# Substitutions in a minibinder against a Rotaria cyclic nucleotide-binding domain-containing protein

The target was a cyclic nucleotide-binding domain-containing protein from Rotaria sp. Silwood2.

Target sequence: MAATTNREELSSTVTHEQKSLLLKHVDIFKHLSEVERDMIAARFKSIIIDKDEVIFENDDNVNHFFVISKGNVLASKQCGTSRVETKELSRGNYFGGPPVYYSTKAQGTIRATTTTICLHMDKKTFNETILPVLKAAEAISLAYHEFISSI

Starting binder: VPVDDMTRAERRRAKARLRAKAQLFLDLLRAAGMTETAERIKAYARLELGQYDDVPGVYTPEDERELR

Computed backbone of the complex, before any changes:
């Protein structure tokens, strides 16, 4: 039997309004204003990911940030000789993204377990768009960084 | 030590230290009445904590290691 894989599409499959609505339910975005969420939504692209497609695997560079719009994704890591730790992700969950504070290499595997639709953006766009919005008060953000960096 | 060079044990310890400091900072912001700012810093701190995860940046609201 010939296996037919779904082709990855580069065109958007999620409208701007659907993107903005999704972001209201994402933990790190839910407390932002509607204007701020709209701005972020405009920078997301959408992608269809085939069932069983591997998004990241061990030692891959993590260079995109993903938010799940529809479907299921399994994050897994082998721990020790025979143990595998897993976590299932679905609509409103997020993963990836090598912003200025993240590791650049994956330490495990992220795989779609159903046909999945994600919003995504690259590292540059994430750093230009999402980080500034989360760090709205410049003085407080500096104080936070100094506090976290102190020994 | 860059995160890419850390062992799993080192990442877990670094994550625990960051979480404790971030939580203290959030508590201070809330005590000062800066609730909206605290929520933004919390979201930012959750992204920073993700750098130490086995698969970076994976967060859900049900994660028991969640910042309060």
């Amino acid at each position: 039997m010939a296996a037919t894989t779904n082709r990855e599409e580069l065109s958007s499959t999620v409208t701007h309004e659907q993107k903005s609505l999704l972001l209201k339910h994402v933990d790190i975005f839910k407390h932002l204003s509607e204007v701020e969420r709209d701005m972020i939504a405009a920078r997301f692209k959408s992608i269809i990911i085939d069932k069983d497609e591997v998004i990241f695997e061990n030692d891959d560079n993590v260079n995109h940030f993903f938010v799940i719009s529809k479907g299921n994704v399994l994050a897994s890591k082998q721990c020790g000789t025979s143990r595998v730790e897993t976590k299932e992700l679905s609509r409103g969950n997020y993963f990836g993204g090598p912003p200025v504070y993240y590791s650049t290499k994956a330490q495990g595997t992220i795989r779609a377990t159903t046909t999945t639709i994600c919003l995504h953006m690259d590292k540059k766009t994430f750093n230009e768009t999402i980080l500034p919005v989360l760090k709205a008060a410049e003085a407080i953000s500096l104080a936070y960084h100094e506090f976290i960096s102190s020994i | 030590v860059p995160v890419d060079d850390m062992t799993r044990a080192e990442r877990r310890r670094a994550k625990a230290r960051l979480r404790a400091k971030a939580q203290l900072f959030l508590d201070l912001l809330r005590a000062a009445g800066m609730t909206e700012t605290a929520e933004r810093i919390k979201a930012y701190a959750r992204l920073e904590l993700g750098q130490y995860d086995d698969v970076p940046g994976v967060y859900t609201p049900e994660d028991e290691r969640e910042l309060r």

All structures here were predicted, and the binding outcomes were computed from them rather than measured.

## L24S and K42R

In the starting binder, L24 in helix 1 lay against target F147, while K42 in helix 2 had no lasting partner on the target. The short version: likely better binding, so this mutant became the incumbent.

S24 still touched target F147, and R42 formed a salt bridge with target D27. Arginine's longer reach may have helped, though the two substitutions were not tested separately.

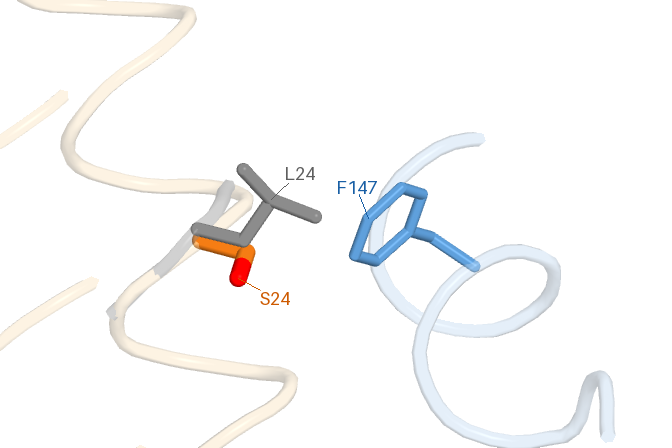
L24S beside target F147, with the old side chain in gray, the new one in orange and target residues in blue. These views use one predicted model apiece and draw its polar contacts as dashes; some don't hold up in repeat predictions, and the text doesn't count them.

## Y44E

Binder Y44, in helix 2, hydrogen-bonded to target Y101 and sat among target L131, K135, Y144 and H145. Introduced into the binder, Y44E improved the predicted affinity and was carried forward.

E44 gave up most of that packing but hydrogen-bonded to target Y101, S141 and H145, staying against K135. Binder R40 also settled onto target K135 and A136. This site apparently suited a compact hydrogen-bond acceptor better than a large ring.

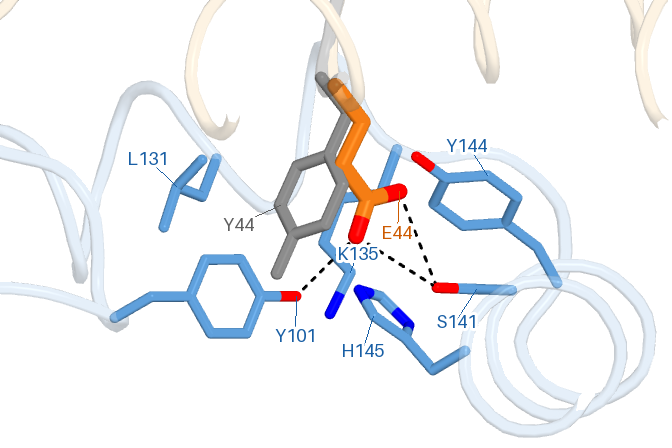
Y44E with target Y101, L131, K135, S141, Y144 and H145.

## L28A and Q51L

Binder L28, in helix 1, made no consistent target contact, and Q51 in helix 2 rested on target Y102. Predicted affinity fell sharply from the incumbent's, and the pair was dropped.

The mutant could not be placed reliably on the target. Trimming L28 may have loosened the binder's own fold, or position 51 may have needed its polar amide.

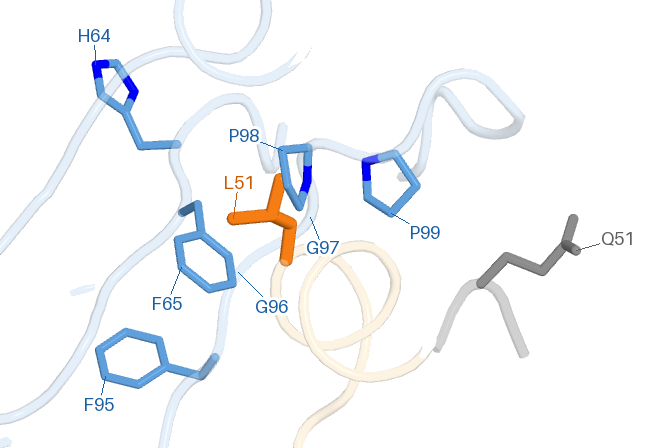
Q51L laid onto the earlier design's pose, with target H64, F65 and F95 through P99.

## L28F

This mutant put an aromatic ring in place of binder L28, which had been clear of the target. The likely result was worse binding, so leucine stayed.

F28 found no regular partner either, while binder K21 gained contact with target F147 and binder F25 with target I140. Those changes did not explain the decline.

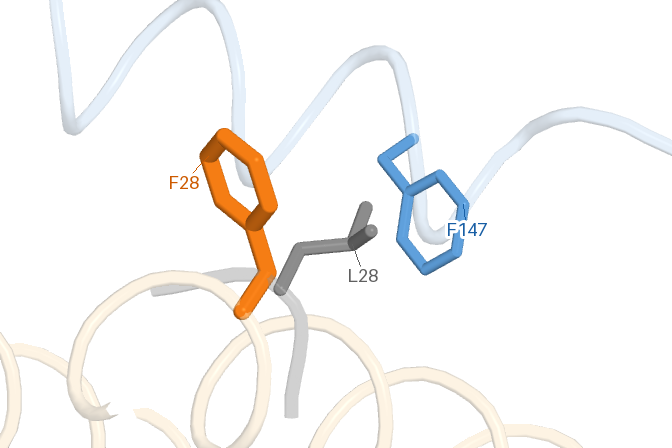
L28F near target F147.

## R17Q and D54E

Binder R17, in helix 1, hydrogen-bonded to the backbone of target S150. D54, in the loop after helix 2, leaned on target K77 and shared a backbone hydrogen bond with target Q107, although it sat near the like-charged target E85. Together, the substitutions severely compromised the predicted affinity and were discarded.

Neither new residue held onto the target, and binder R8 lost its salt bridge to target E85. Glutamate keeps aspartate's charge, but its extra length may have unsettled the loop. R17Q could also have contributed.

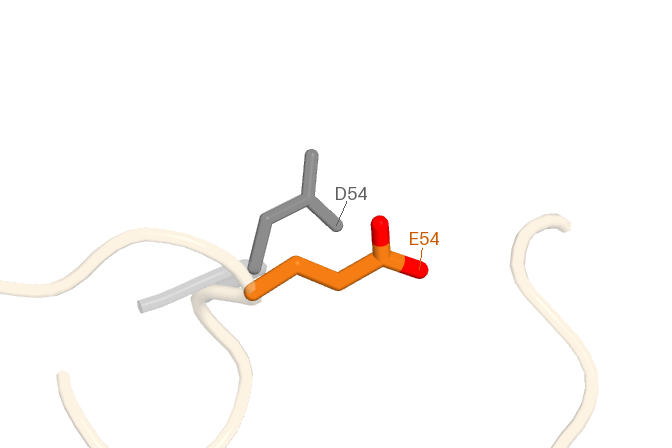
D54E with the old binder laid onto the new pose, and no target residue close enough to draw.

## V3N and R42L

V3, near the binder's N-terminus, had no regular target partner. Binder R42 formed the salt bridge to target D27, close to the positive target K30. The prediction was a steep decline from the incumbent, which stayed in place.

No dependable binding mode emerged. Leucine cannot pair with an aspartate, making R42L the more obvious suspect, but V3N was not ruled out.

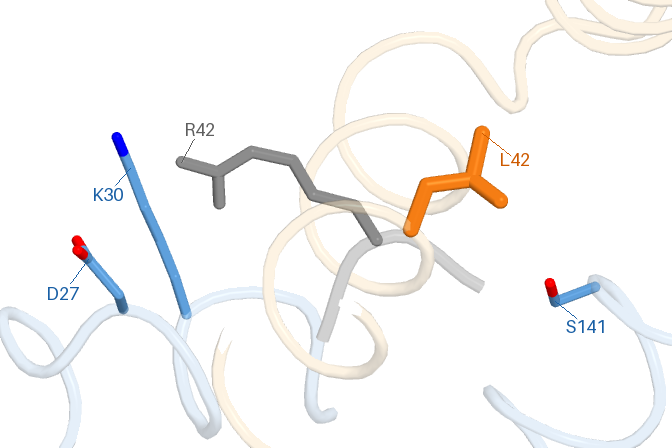
R42L with target D27, K30 and S141.

## A22G and L47F

Binder A22, in helix 1, only grazed target Y144 and I148, while L47 in helix 2 nestled against target I28, P99 and F126. In short, binding was likely far worse, and neither substitution was kept.

G22 grazed the same residues. F47 reached target I28, F65, P98, Y101, F126 and L134, but touching more did not mean fitting better. The ring may have crowded this hydrophobic pocket, or glycine may have weakened helix 1.

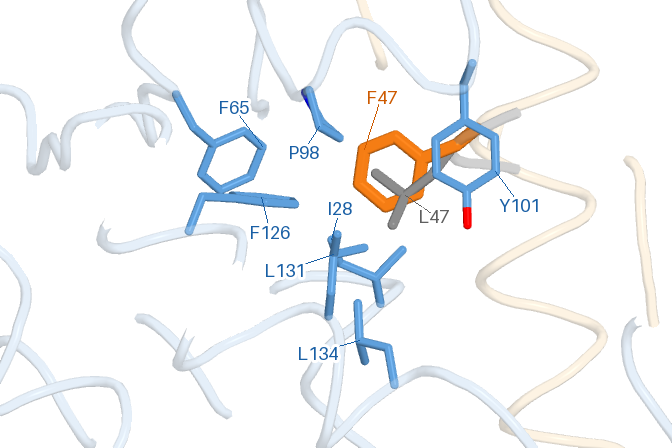
L47F among target I28, F65, P98, Y101, F126, L131 and L134.

## A43V and T60N

Binder A43, in helix 2, touched target I28, and T60 in the C-terminal loop lay against target K87. With both substitutions in, the predicted affinity improved, making this the new incumbent.

V43 extended the contact to target H31 and L134, whereas N60 let go of the target. Nearby, binder R40, R42 and E44 gained hydrogen bonds to the target backbone, although binder R46 lost its salt bridge to target D27. Valine plausibly filled spare hydrophobic space, but its effect was not isolated.

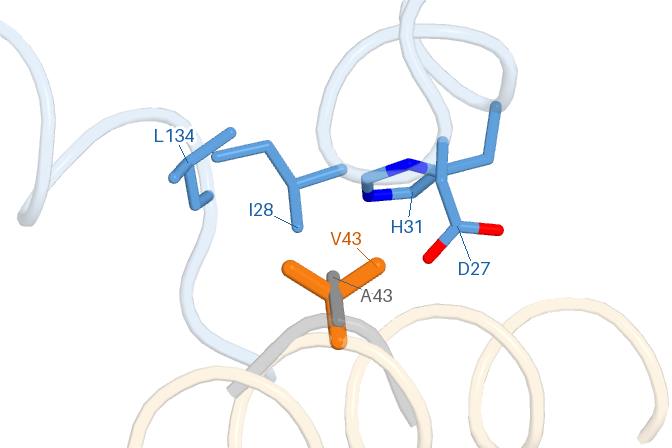
A43V with target D27, I28, H31 and L134.

## A45L

Binder A45, in helix 2, just brushed target Y144. Leucine here brought a large predicted decline from the incumbent and was rejected.

L45 made only glancing contact with target I140 and Y144, and the binder adopted a different pose. There was probably too little room for the larger side chain in the original arrangement.

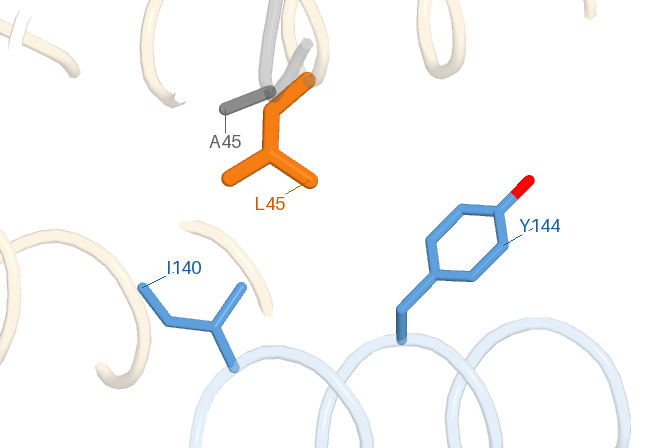
A45L near target I140 and Y144, with the old binder laid onto the new pose.

## R17E and T37E

In this incumbent, binder R17 no longer had a consistent target contact, and T37 in helix 2 rested on target I140. The short answer was likely no real change, so the incumbent stood.

E17 stayed off the target, and E37 kept the contact with target I140, presumably through its methylene groups. Both positions seemed to tolerate a negative charge. That hinted that D54E had been the costlier partner of R17Q, albeit in an earlier design.

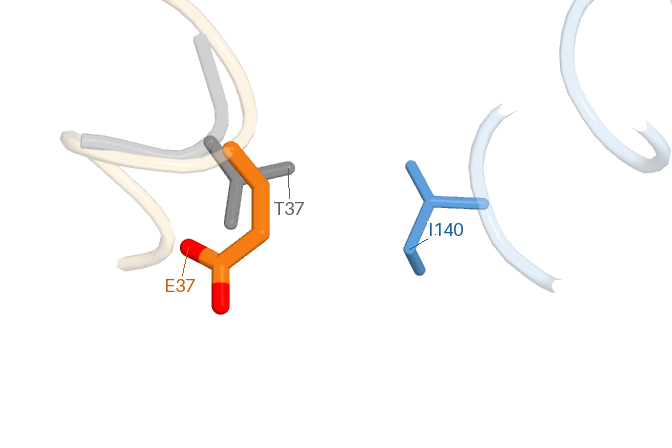
T37E beside target I140.

## K21E and E48L

Binder K21, in helix 1, lay along target I148 and hydrogen-bonded to the backbone at I148 and S150. Binder E48, in helix 2, sat against target Y101 and hydrogen-bonded to Y144 and H145. The double substitution left the predicted affinity badly compromised and was not kept.

The modelled complex was unreliable. Glutamate cannot donate hydrogen bonds to backbone carbonyls as lysine does, and leucine cannot accept them as glutamate does, so either loss could have mattered.

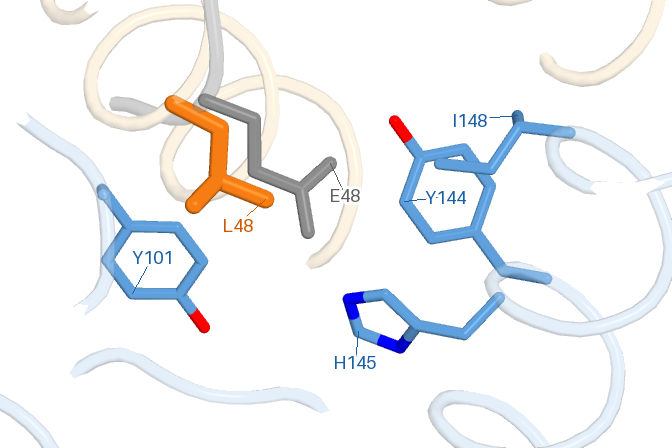
E48L laid onto the earlier design's pose, with target Y101, Y144, H145 and I148.

## A22F and P56S

Binder A22 now sat against target Y144. P56, in the binder's loop, touched target V62 and A106 and shared a backbone hydrogen bond with target G96. Predicted binding dropped far below the incumbent's, and the pair was set aside.

No convincing pose was found. Phenylalanine may have been too bulky beside target Y144, and serine may have made the loop too flexible.

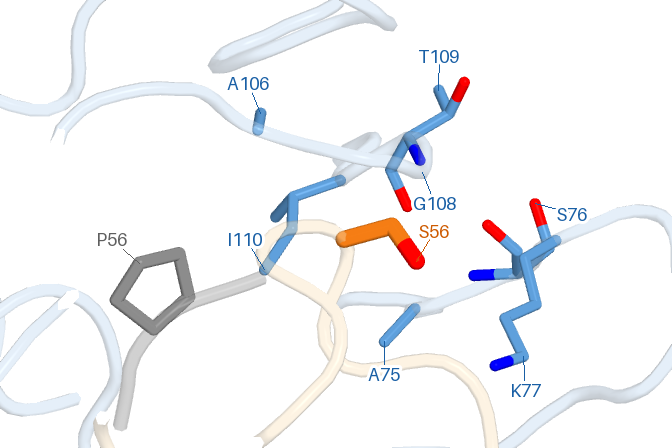
P56S laid onto the earlier design's pose, with target A75, S76, K77, A106, G108, T109 and I110.

## R8E and E39V

Binder R8, in helix 1, formed a salt bridge with target E85 near the like-charged target K77. Binder E39, in helix 2, leaned on target H31. The verdict was likely much worse binding, leaving the incumbent unchanged.

This mutant's placement was too uncertain to read contacts from. The charge reversal could have turned attraction to target E85 into repulsion, while valine is a poorer helix former than glutamate. Their effects were not separated.

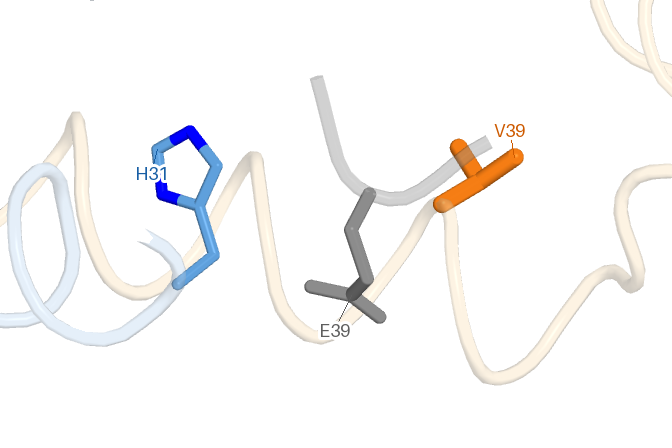
E39V laid onto the earlier design's pose, beside target H31.

## F25E

Binder F25, in helix 1, was seated against target A143, Y144 and F147. On its own, F25E greatly weakened the predicted affinity, so phenylalanine was retained.

The binder no longer docked convincingly. Replacing a ring with a carboxylate on this largely aromatic patch probably cost hydrophobic packing and added a charge that was hard to bury.

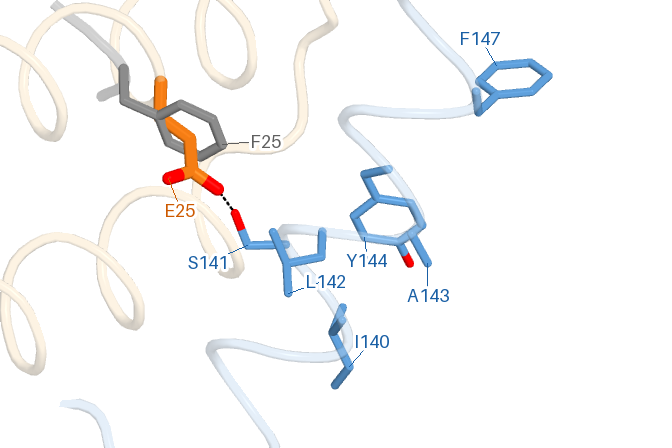
F25E with target I140, S141, L142, A143, Y144 and F147.

## E44A and E48V

Binder E44 touched target K135 and hydrogen-bonded to S141 and the A136 backbone. One helical turn along, E48 lay on target Y101 and hydrogen-bonded to Y144 and H145. Relative to the incumbent, the prediction was a major decline, and both glutamates stayed.

No trustworthy complex resulted. Neither new side chain can hydrogen-bond, so the polar network was probably lost. Both mutants that made position 48 hydrophobic fared this way, though each carried a second substitution.

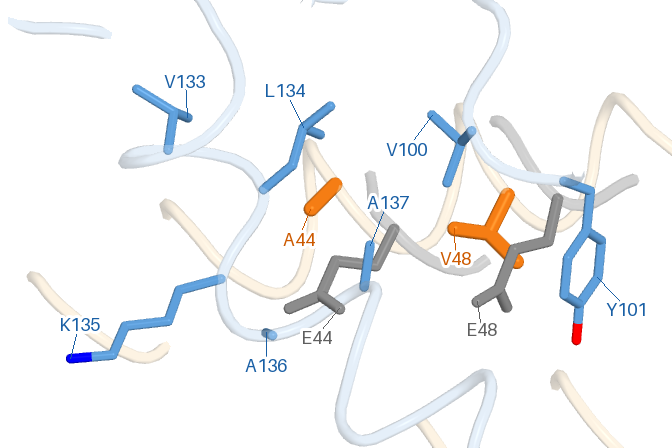
E44A and E48V with target V100, Y101 and V133 through A137.

## I41F

Binder I41, in helix 2, fitted against target A136, I140 and Y144. Put briefly, I41F meant likely far worse binding, and it was dropped.

The prediction gave no settled pose. Since both side chains are hydrophobic, shape was the probable issue, with a rigid ring unable to fit where isoleucine had.

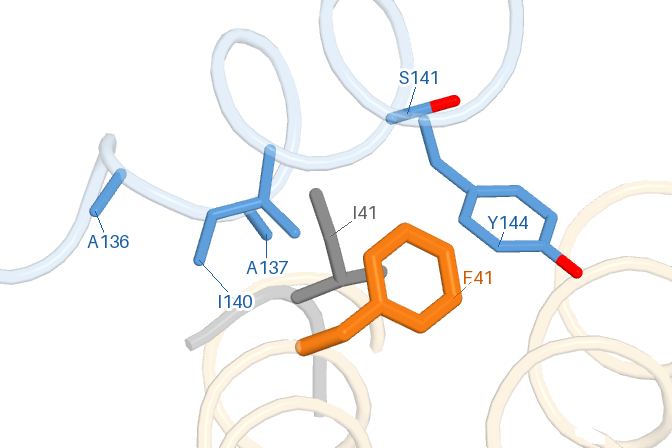
I41F with target A136, A137, I140, S141 and Y144.

## T37E and V55W

Binder T37 rested on target I140, and V55 in the loop touched target G108 and I110. Introduced together, these substitutions raised the predicted affinity, and both were carried forward.

E37 stayed on target I140, while W55 lay across the target strands at A75, S76, K77, E85, T86 and K87. Binder L29 and M34 gained contact with target I140, and binder G57 made a backbone hydrogen bond to target G96. A broad indole can cover a sheet surface, including the aliphatic parts of lysines. T37E had changed little alongside R17E, which pointed to tryptophan without isolating it.

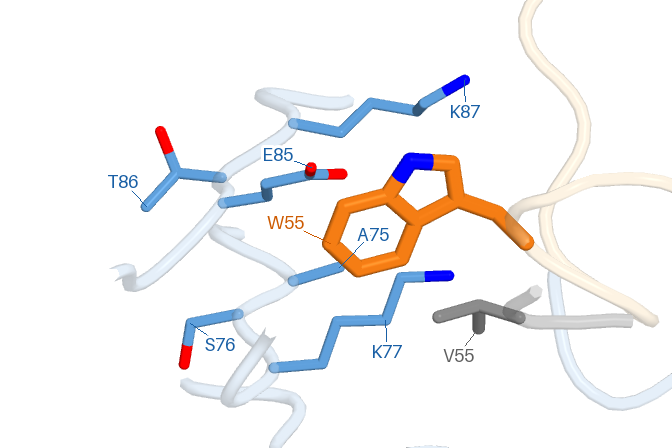
V55W with target A75, S76, K77, E85, T86 and K87, and the old binder laid onto the new pose.

## A45V and V58N

Binder A45 was at the edge of target Y144, and V58 in the loop lay against target K87 and L89. Predicted affinity declined from the incumbent's, so the pair was not adopted.

V45 pressed more closely on target Y144, but N58 only skimmed target A75, Y94 and F95. Binder A22 lost contact with target Y144, as did binder L29 and M34 with target I140. Extra bulk at 45 may have displaced neighbours, consistent with A45L, or asparagine may have cost the loop a hydrophobic anchor.

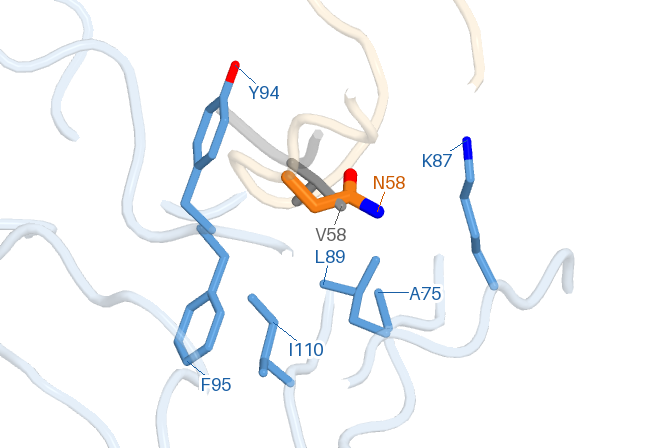
V58N with target A75, K87, L89, Y94, F95 and I110.

## What this target wants from a binder

The best design was the T37E and V55W mutant, which also carried L24S, K42R, A43V, Y44E and T60N. It had a confidently modelled interface and far better predicted binding than the starting binder.

Final binder: VPVDDMTRAERRRAKARLRAKAQSFLDLLRAAGMTEEAERIRVEARLELGQYDDWPGVYNPEDERELR

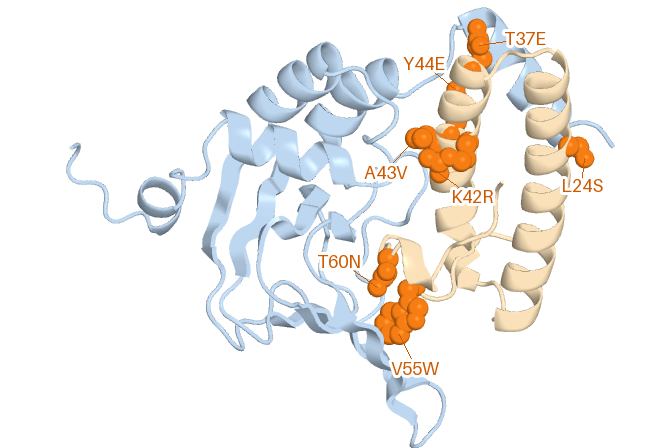
The whole final complex, with the target in pale blue, the binder in pale orange and side chains that differ from the start as orange spheres.

The predictions favored well-fitted hydrophobic side chains against the target helix bearing I140, Y144 and F147: an aromatic at binder position 25, isoleucine at 41 and a small residue at 45. Around target I28, they favored moderate aliphatic residues, V43 and L47. Beside that packing they favored hydrogen-bond acceptors, with glutamate preferred to tyrosine at 44 and E48 facing target Y144 and H145.

From paired substitutions, and so less certainly, they favored positive residues at binder 8, 21 and 42, facing target E85, the backbone near S150 and D27 respectively. The same caution applied to the binder loop, where D54, P56, V58 and a broad aromatic at 55 appeared to suit the target's strands and neighbouring loops.

The clearest things to avoid, by these predictions, were a negative charge at binder 25, a ring at 28 or 41, and a bulky side chain at 45. Stripping the carboxylates from 44 and 48 also looked costly.